# Nanobody substitutions against Treponema TDE_1548

The target is the nucleoid-associated protein TDE_1548 from Treponema.

Target sequence: MKNAKEIQAKIANIKSDLDQEVVEGVSGGGLVKIRLKGSFEVESIFLDPIAVDNRDVPMLQDLVRAAHNDAVAKLKELLQNKLGPLASLAGGLPF

Starting nanobody, numbered sequentially along the chain: QVQLQESGGGLVQAGGSLRLSCTTSGFTSDITAISWFRQAPGEEREFVGAILWSSGFTDYADSVKGRFTISRDNAKNTFYLQMNSLKTEDTAVYYCAAGVGGLVISRSARGYDYWGQGTQVTVSS

The two are predicted to dock like this:
Amino acid sequence: MKNAKEIQAKIANIKSDLDQEVVEGVSGGGLVKIRLKGSFEVESIFLDPIAVDNRDVPMLQDLVRAAHNDAVAKLKELLQNKLGPLASLAGGLPF
Amino acid sequence: QVQLQESGGGLVQAGGSLRLSCTTSGFTSDITAISWFRQAPGEEREFVGAILWSSGFTDYADSVKGRFTISRDNAKNTFYLQMNSLKTEDTAVYYCAAGVGGLVISRSARGYDYWGQGTQVTVSS
């Protein structure tokens, strides 16, 4: 499909679909869960009370970072799958 | 190749509870997500909630969060929608839908490839 209008419509549909998609990143076997929207906005964070220990804040920080990075990886995979051949036409993804 | 069948709809009093079932059959190995949508007369289909097949991650529409729960049985062929504290605005035809090929839940009907026939839920005041 080489029509610029058709390409623009497909990109708009992908953006609309991403606004409606949610991933969940997980760390510590479920102790921390972070939900991201397709826009990369954090929708929610779950912390199991067992993981919240004021004597080991660095452990909690590591768990949060790991859960977030897991969610980001899933979103990047989702975006890659949706764009597929369109990624080449649109100049690729910045990440 | 995937078939979905809803059951358990009916008439229920406001404040009451109802449990819907969605039975999956056919070639189910590619299913990654099961969702529930609902449609009131004259309205577009509205996302209710969904569950990822492998992880059990669930997501719900704000309008039903805290009142509705999605679960599955151990055989993994049947999914349930437990609806508590029902309100008259919950009246709709409820659809079960299945999606393939992802690690995500979509809140859009476009994210799902297979659909059941629907079951009517009517909440009286």
């Amino acid at each position: 499909m080489k029509n610029a209008k058709e390409i623009q419509a497909k990109i708009a549909n992908i953006k609309s679909d991403l606004d409606q998609e949610v991933v969940e990143g997980v760390s510590g076997g479920g102790l921390v869960k972070i939900r991201l929207k397709g826009s990369f906005e954090v929708e929610s964070i779950f912390l199991d009370p067992i993981a919240v220990d004021n004597r080991d804040v660095p452990m909690l920080q590591d768990l949060v970072r790991a859960a977030h990075n897991d969610a980001v990886a899933k979103l990047k995979e989702l975006l890659q799958n949706k764009l597929g051949p369109l990624a080449s036409l649109a100049g690729g993804l910045p990440f | 190749q995937v078939q979905l069948q809803e059951s358990g709809g009916g008439l229920v009093q406001a404040g009451g509870s109802l449990r819907l079932s969605c039975t999956t059959s056919g070639f189910t190995s590619d299913i990654t997500a099961i969702s529930w949508f609902r449609q009131a007369p004259g309205e577009e289909r509205e996302f209710v909630g969904a569950i990822l097949w492998s992880s059990g991650f669930t997501d719900y529409a704000d309008s039903v969060k805290g009142r509705f729960t999605i679960s599955r049985d151990n055989a993994k062929n049947t999914f349930y929608l437990q609806m508590n504290s029902l309100k008259t605005e919950d009246t709709a035809v409820y659809y079960c839908a299945a999606g393939v090929g992802g690690l995500v839940i979509s809140r859009s009907a476009r994210g799902y490839d297979y659909w059941g026939q629907g079951t009517q839920v009517t909440v009286s005041s």

All structures and binding changes described here are computed predictions, not measurements.

## G99W

Could G99W give the binder a tighter hold on the target?

Result: No, the predicted hold stays similar. Gly99, in the binder's CDR3 loop, makes no consistent contact with the target, whereas tryptophan reaches target Glu21. The added contact brings no evident benefit, so the starting design remains the current lead.

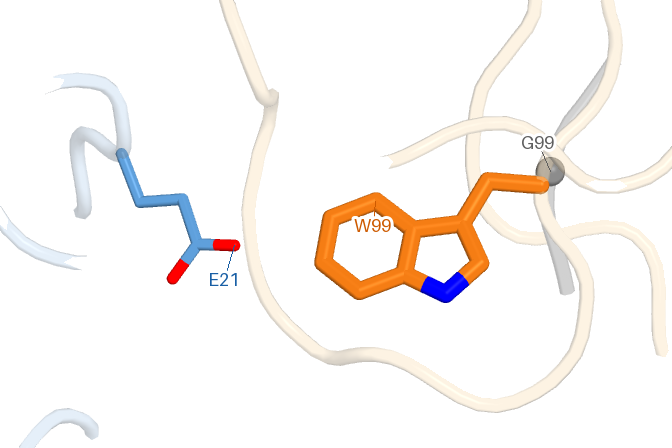
G99W beside target Glu21, with the old side chain in gray, the new one in orange and the target in blue. Each close-up shows one of several predicted models, with close polar atoms joined by dashes; only those that persist from model to model count as bonds in the text.

## F57M

Is F57M an upgrade?

Result: Yes, a predicted upgrade, and this design becomes the current lead. Phe57, in the binder's CDR2, lies against target strand residues Val22, Val23, Glu24 and Arg35. Methionine keeps all of these contacts except Val23. Both side chains are hydrophobic, but a flexible chain may follow this surface more comfortably than a rigid ring does.

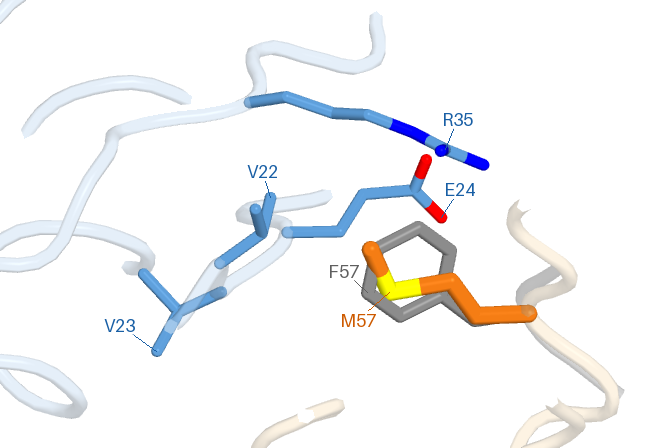
F57M with target Val22, Val23, Glu24 and Arg35.

## M57E

If the current lead acquires M57E, which direction would binding move?

Result: Sharply downward, the prediction says. Binder Met57 rests on target Val22, Glu24 and Arg35, but with glutamate there the nanobody cannot be placed reliably on the target. A likely reason is that a negative charge sits poorly against hydrophobic Val22 and acidic Glu24, even with Arg35 nearby. Met57 stays.

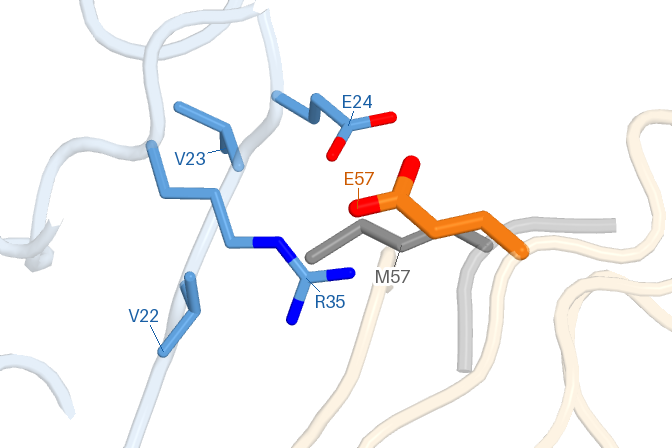
M57E laid onto the earlier design's pose, with target Val22, Val23, Glu24 and Arg35.

## I34M

Would the I34M design outcompete the current lead for the target?

Result: Plausibly not; they look evenly matched as modelled. Neither isoleucine nor methionine at this CDR1 position keeps up a contact with the target. Elsewhere, binder Val104 comes to touch target Glu21, without apparent advantage. The substitution is not carried forward.

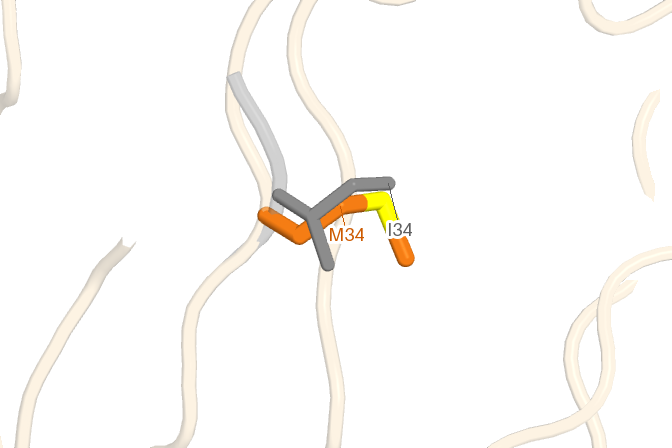
I34M, with no target residue close enough to be drawn.

## T58E

Is binding better after T58E, or not?

Result: Better, yes, in the prediction, and the current lead now carries F57M + T58E. This CDR2 residue hydrogen-bonds to target Arg35 through its backbone both before and after the change, so the contacts do not explain the gain. One possibility is that an extra negative charge near that arginine helps through longer-range attraction.

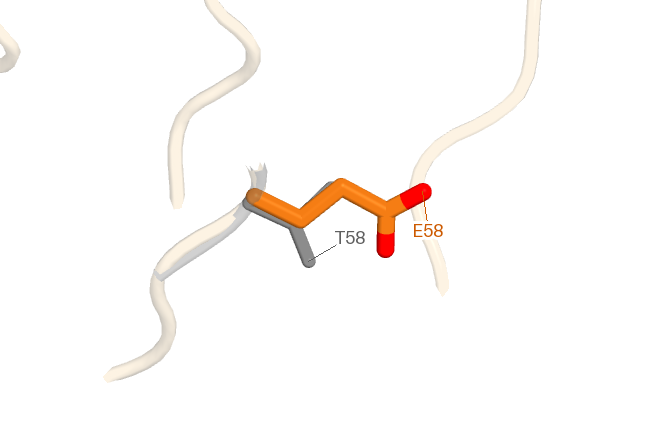
T58E, with no target residue near enough to appear.

## I105Y

Does I105Y make this binder stickier to the target?

Result: No, it is predicted to be far less sticky. Binder Ile105, in CDR3, forms a hydrogen bond from its own backbone to that of target Val22. The tyrosine design yields no trustworthy bound arrangement. Backbone pairing needs the two chains to come close, and the larger ring may obstruct that approach. Ile105 is retained.

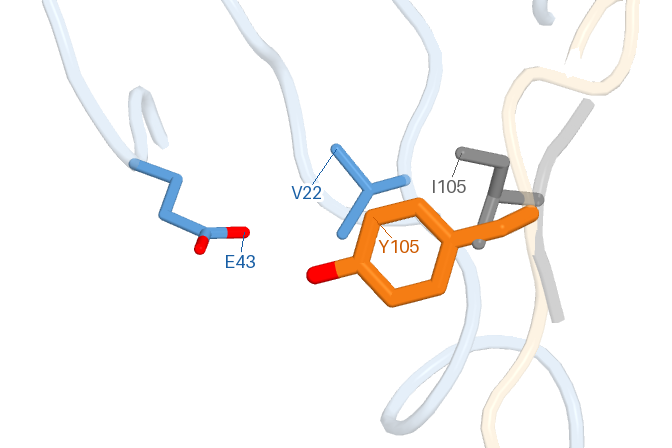
I105Y with target Val22 and Glu43.

## R107N

Could R107N tighten the binder's hold on the target?

Result: No, the modelled hold is much looser. Arg107, in the binder's CDR3, leans on target Gln20, shares a backbone hydrogen bond with it and forms a salt bridge with target Glu43. With asparagine, no convincing complex emerges. A short, neutral side chain cannot replace the salt bridge, which plausibly accounts for the loss. Arg107 stays.

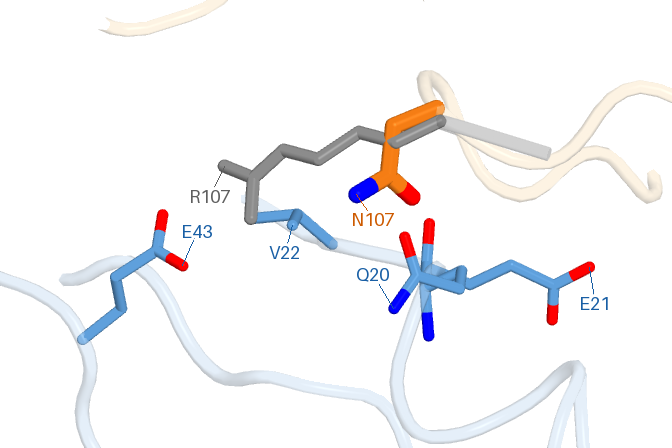
R107N laid onto the earlier design's pose, with target Gln20, Glu21, Val22 and Glu43.

## V104A

Does V104A count as an upgrade?

Result: Yes, a computed upgrade. Binder Val104, in CDR3, touches target Glu21, Val23 and Leu78. The smaller alanine keeps only Leu78, while its binder neighbour Leu103 gains a contact with Glu77 on the target helix. Trimming the side chain may let the loop settle more comfortably against that helix. The current lead becomes F57M + T58E + V104A.

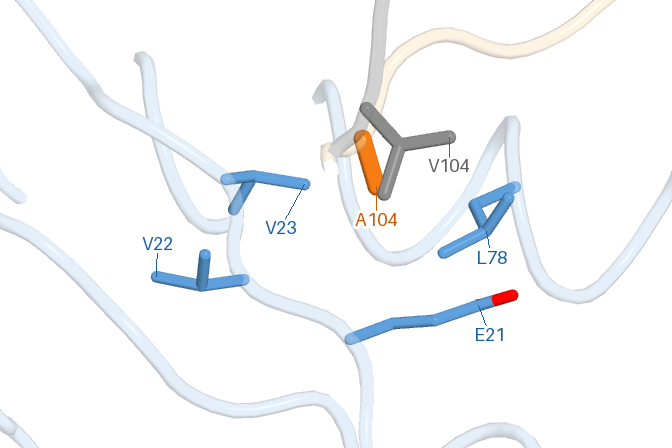
V104A with target Glu21, Val22, Val23 and Leu78.

## D59Y

Suppose the current lead takes on D59Y: which way would binding move?

Result: Downward, according to the prediction. Binder Asp59, in CDR2, forms a salt bridge with target Arg35, although it also lies near the like-charged target Glu43. Tyrosine gives up the bridge, lies against target Val22 and Glu43, and hydrogen-bonds to the latter.

Binder Arg107 is affected too: it loses contact with target Val22, gains a hydrogen bond to the backbone of target Asp19 and comes close to the positive target Lys37. The new contacts apparently fail to make up for the lost charge pair and this rearrangement. Asp59 is kept.

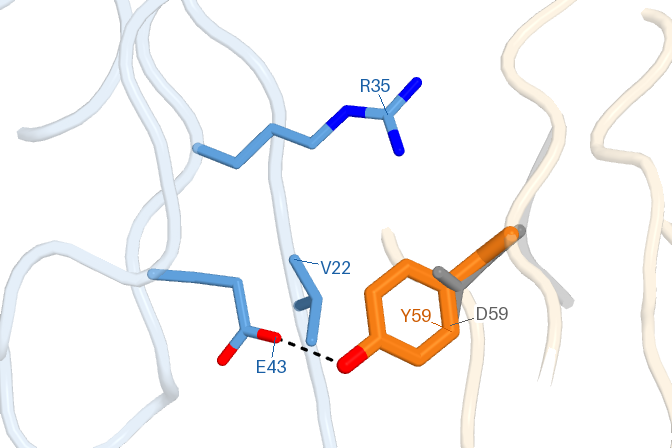
D59Y with target Val22, Arg35 and Glu43.

## W53L

Would the W53L design beat the current lead in a contest for the target?

Result: Plausibly not; the two are predicted to be about level. Binder Trp53 belongs to CDR2 but has no lasting contact with the target, and neither does leucine in its place. The large ring seems to contribute little to this interface. The current lead is unchanged.

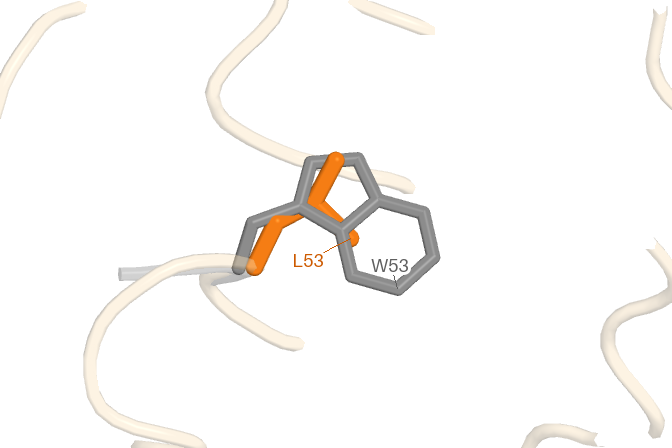
W53L, with no target residue within drawing distance.

## A109P

Is binding better with A109P, or not?

Result: Not better; predicted binding is essentially unchanged. Neither alanine nor proline at this CDR3 position engages the target steadily. Binder Ala104 loses its contact with target Leu78, perhaps because proline constrains the loop's backbone, but there is no clear cost. Ala109 remains.

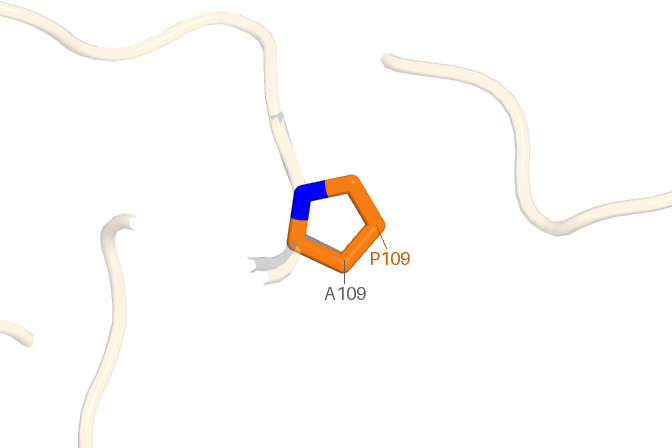
A109P, with no target residue close enough to show.

## A33V

Does A33V make the nanobody stickier to the target?

Result: No, it is expected to be about equally sticky. Binder Ala33, in CDR1, has no regular partner on the target, and valine finds none either. Extra hydrophobic bulk presumably offers little when it covers no target surface. The substitution is set aside.

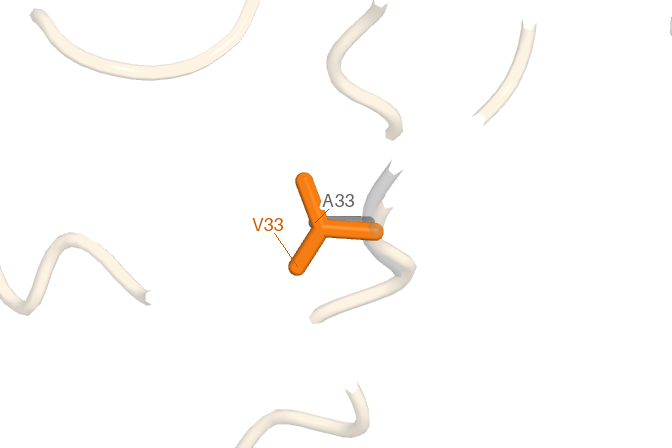
A33V, with no target residue near enough to be drawn.

## D59H

Could D59H give the nanobody a firmer hold on the target?

Result: No, a looser hold is predicted. Binder Asp59 pairs its charge with target Arg35, whereas histidine offers that arginine only a hydrogen bond. Binder Arg107 also loses contact with target Val22, as it does with D59Y. The salt bridge appears to be worth more than any relief from repulsion by target Glu43, and Asp59 stays.

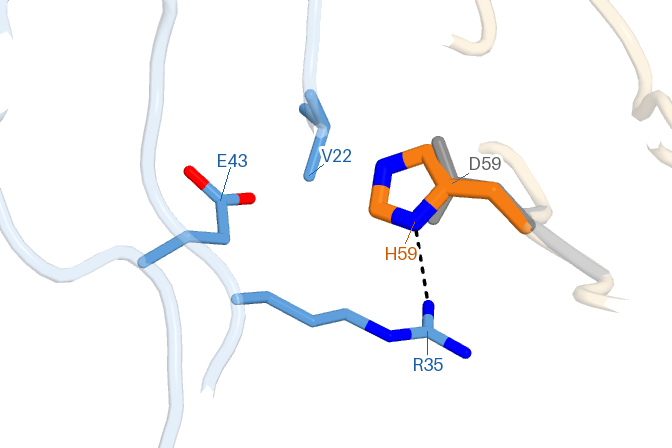
D59H with target Val22, Arg35 and Glu43.

## D59F

Is D59F an upgrade?

Result: No, a large predicted downgrade. Phenylalanine cannot reproduce the salt bridge from binder Asp59 to target Arg35, and the design has no dependable placement on the target. Tyrosine and histidine each retain a hydrogen bond here and lose less, which suggests that a wholly nonpolar side chain is especially unsuited to this charged patch. The current lead keeps Asp59.

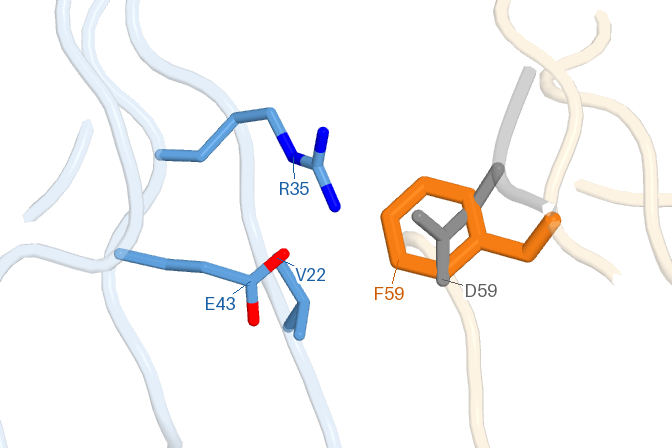
D59F with target Val22, Arg35 and Glu43.

## G101N

Were the current lead to acquire G101N, where would binding go?

Result: Probably nowhere; the prediction stays flat. Binder Gly101, in CDR3, only grazes target Asn81, and asparagine in its place makes no persistent contact. That marginal touch seems dispensable, and the new amide finds no partner on the target. Gly101 is retained.

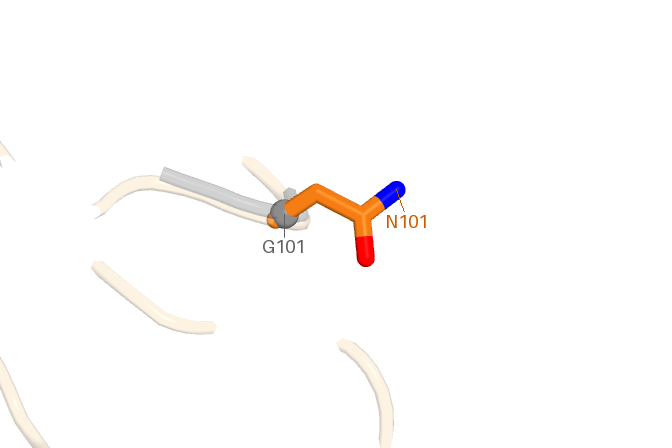
G101N, with no target residue close enough to appear.

## L103Y

Would the L103Y design outcompete the current lead?

Result: Plausibly not; their computed binding is much alike. Binder Leu103, in CDR3, sits against Glu77 on the target helix. Tyrosine keeps that contact and extends to target Lys74, about one turn away. There seems to be room for a ring here but no reward for the wider contact, so Leu103 stays.

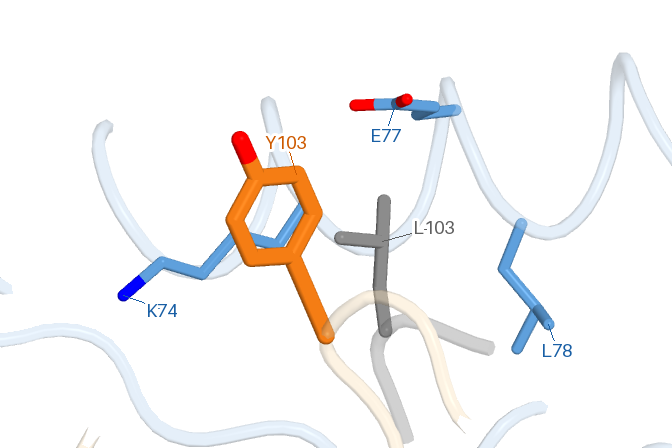
L103Y with target Lys74, Glu77 and Leu78.

## R107L

Is binding better after R107L, or not?

Result: It is not; predicted binding is far worse. Like binder Arg107, leucine makes the backbone hydrogen bond with target Gln20 and touches target Val22. It also rests against Gln20 and removes a positive charge from the vicinity of target Arg35, but it loses the salt bridge to target Glu43. Taken with R107N, this points to the charge pair as the likely key contribution of Arg107, which is kept.

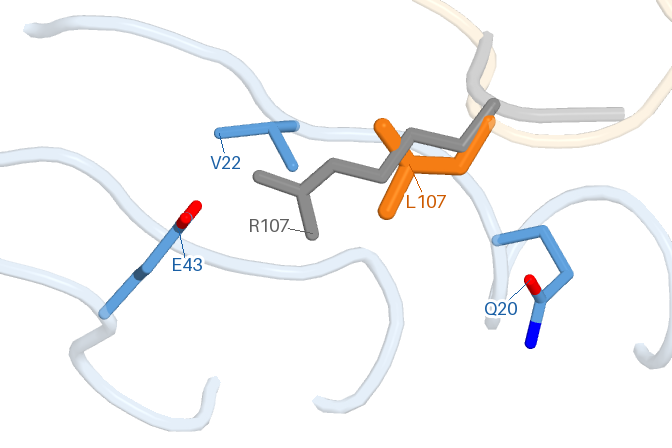
R107L with target Gln20, Val22 and Glu43.

## S108H

Does S108H make this binder stickier?

Result: No, it is less sticky as modelled. Binder Ser108, in CDR3, lies against target Gln20, and histidine does the same, so the contacts leave the decline unexplained. The larger ring may be harder to fit next to the backbone hydrogen bond made by binder Arg107. Ser108 remains.

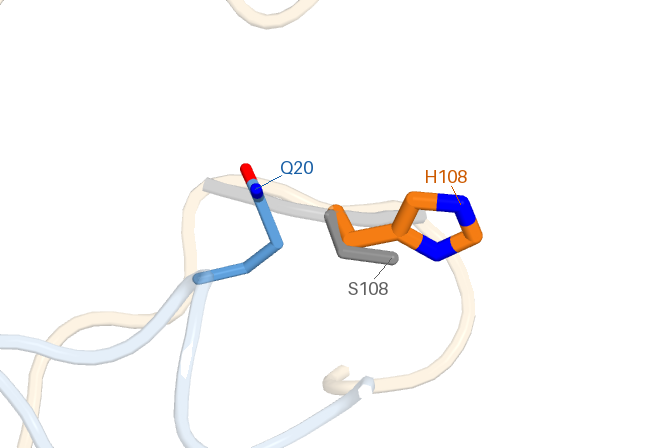
S108H with target Gln20.

## F57M + T58E + V104A

Which design comes out best overall?

The best design carries F57M + T58E + V104A, each of which improves predicted binding when added to the lead of the moment. It is predicted to bind far better than the starting nanobody, with moderate confidence in the modelled interface.

Its sequence: QVQLQESGGGLVQAGGSLRLSCTTSGFTSDITAISWFRQAPGEEREFVGAILWSSGMEDYADSVKGRFTISRDNAKNTFYLQMNSLKTEDTAVYYCAAGVGGLAISRSARGYDYWGQGTQVTVSS

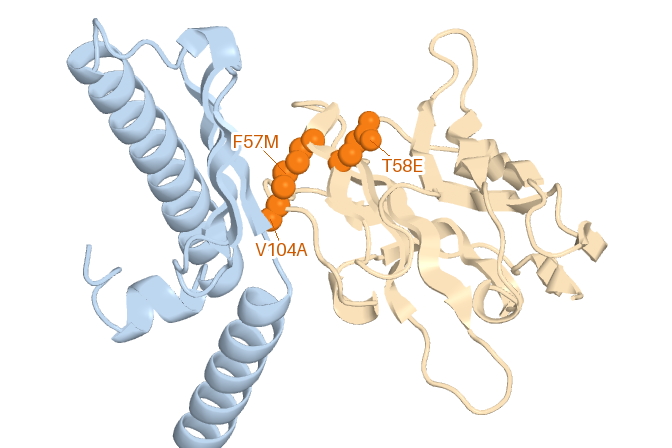
The whole final complex, with the target in pale blue, the binder in pale orange and the side chains of F57M + T58E + V104A as orange spheres.

## What does this target want from a binder?

The predictions favor a binder that meets the target's strands and neighbouring helices with CDR2 and CDR3, supported by complementary charges. Binder Asp59 pairs with target Arg35, and binder Arg107 with target Glu43. Every replacement tried at either position lowers predicted binding. Binder Arg110 also pairs with target Asp17, although no design tests its importance.

Around these pairs, fit appears to matter more than size. In the binder's CDR2, the predictions favor flexible, hydrophobic methionine at 57, over target Val22 to Glu24 and Arg35, and glutamate at 58. In CDR3 they favor small alanine at 104 against target Leu78, isoleucine at 105 where the backbone pairs with target Val22, and serine at 108 beside target Gln20. Position 103 accepts either leucine or tyrosine.

The predictions argue against a negative charge at binder position 57, neutral replacements at 59 or 107, and bulky rings at 105 or 108. The substitutions tried at 33, 34, 53, 99, 101 and 109, where the original residues have little or no contact with the target, leave predicted binding about the same.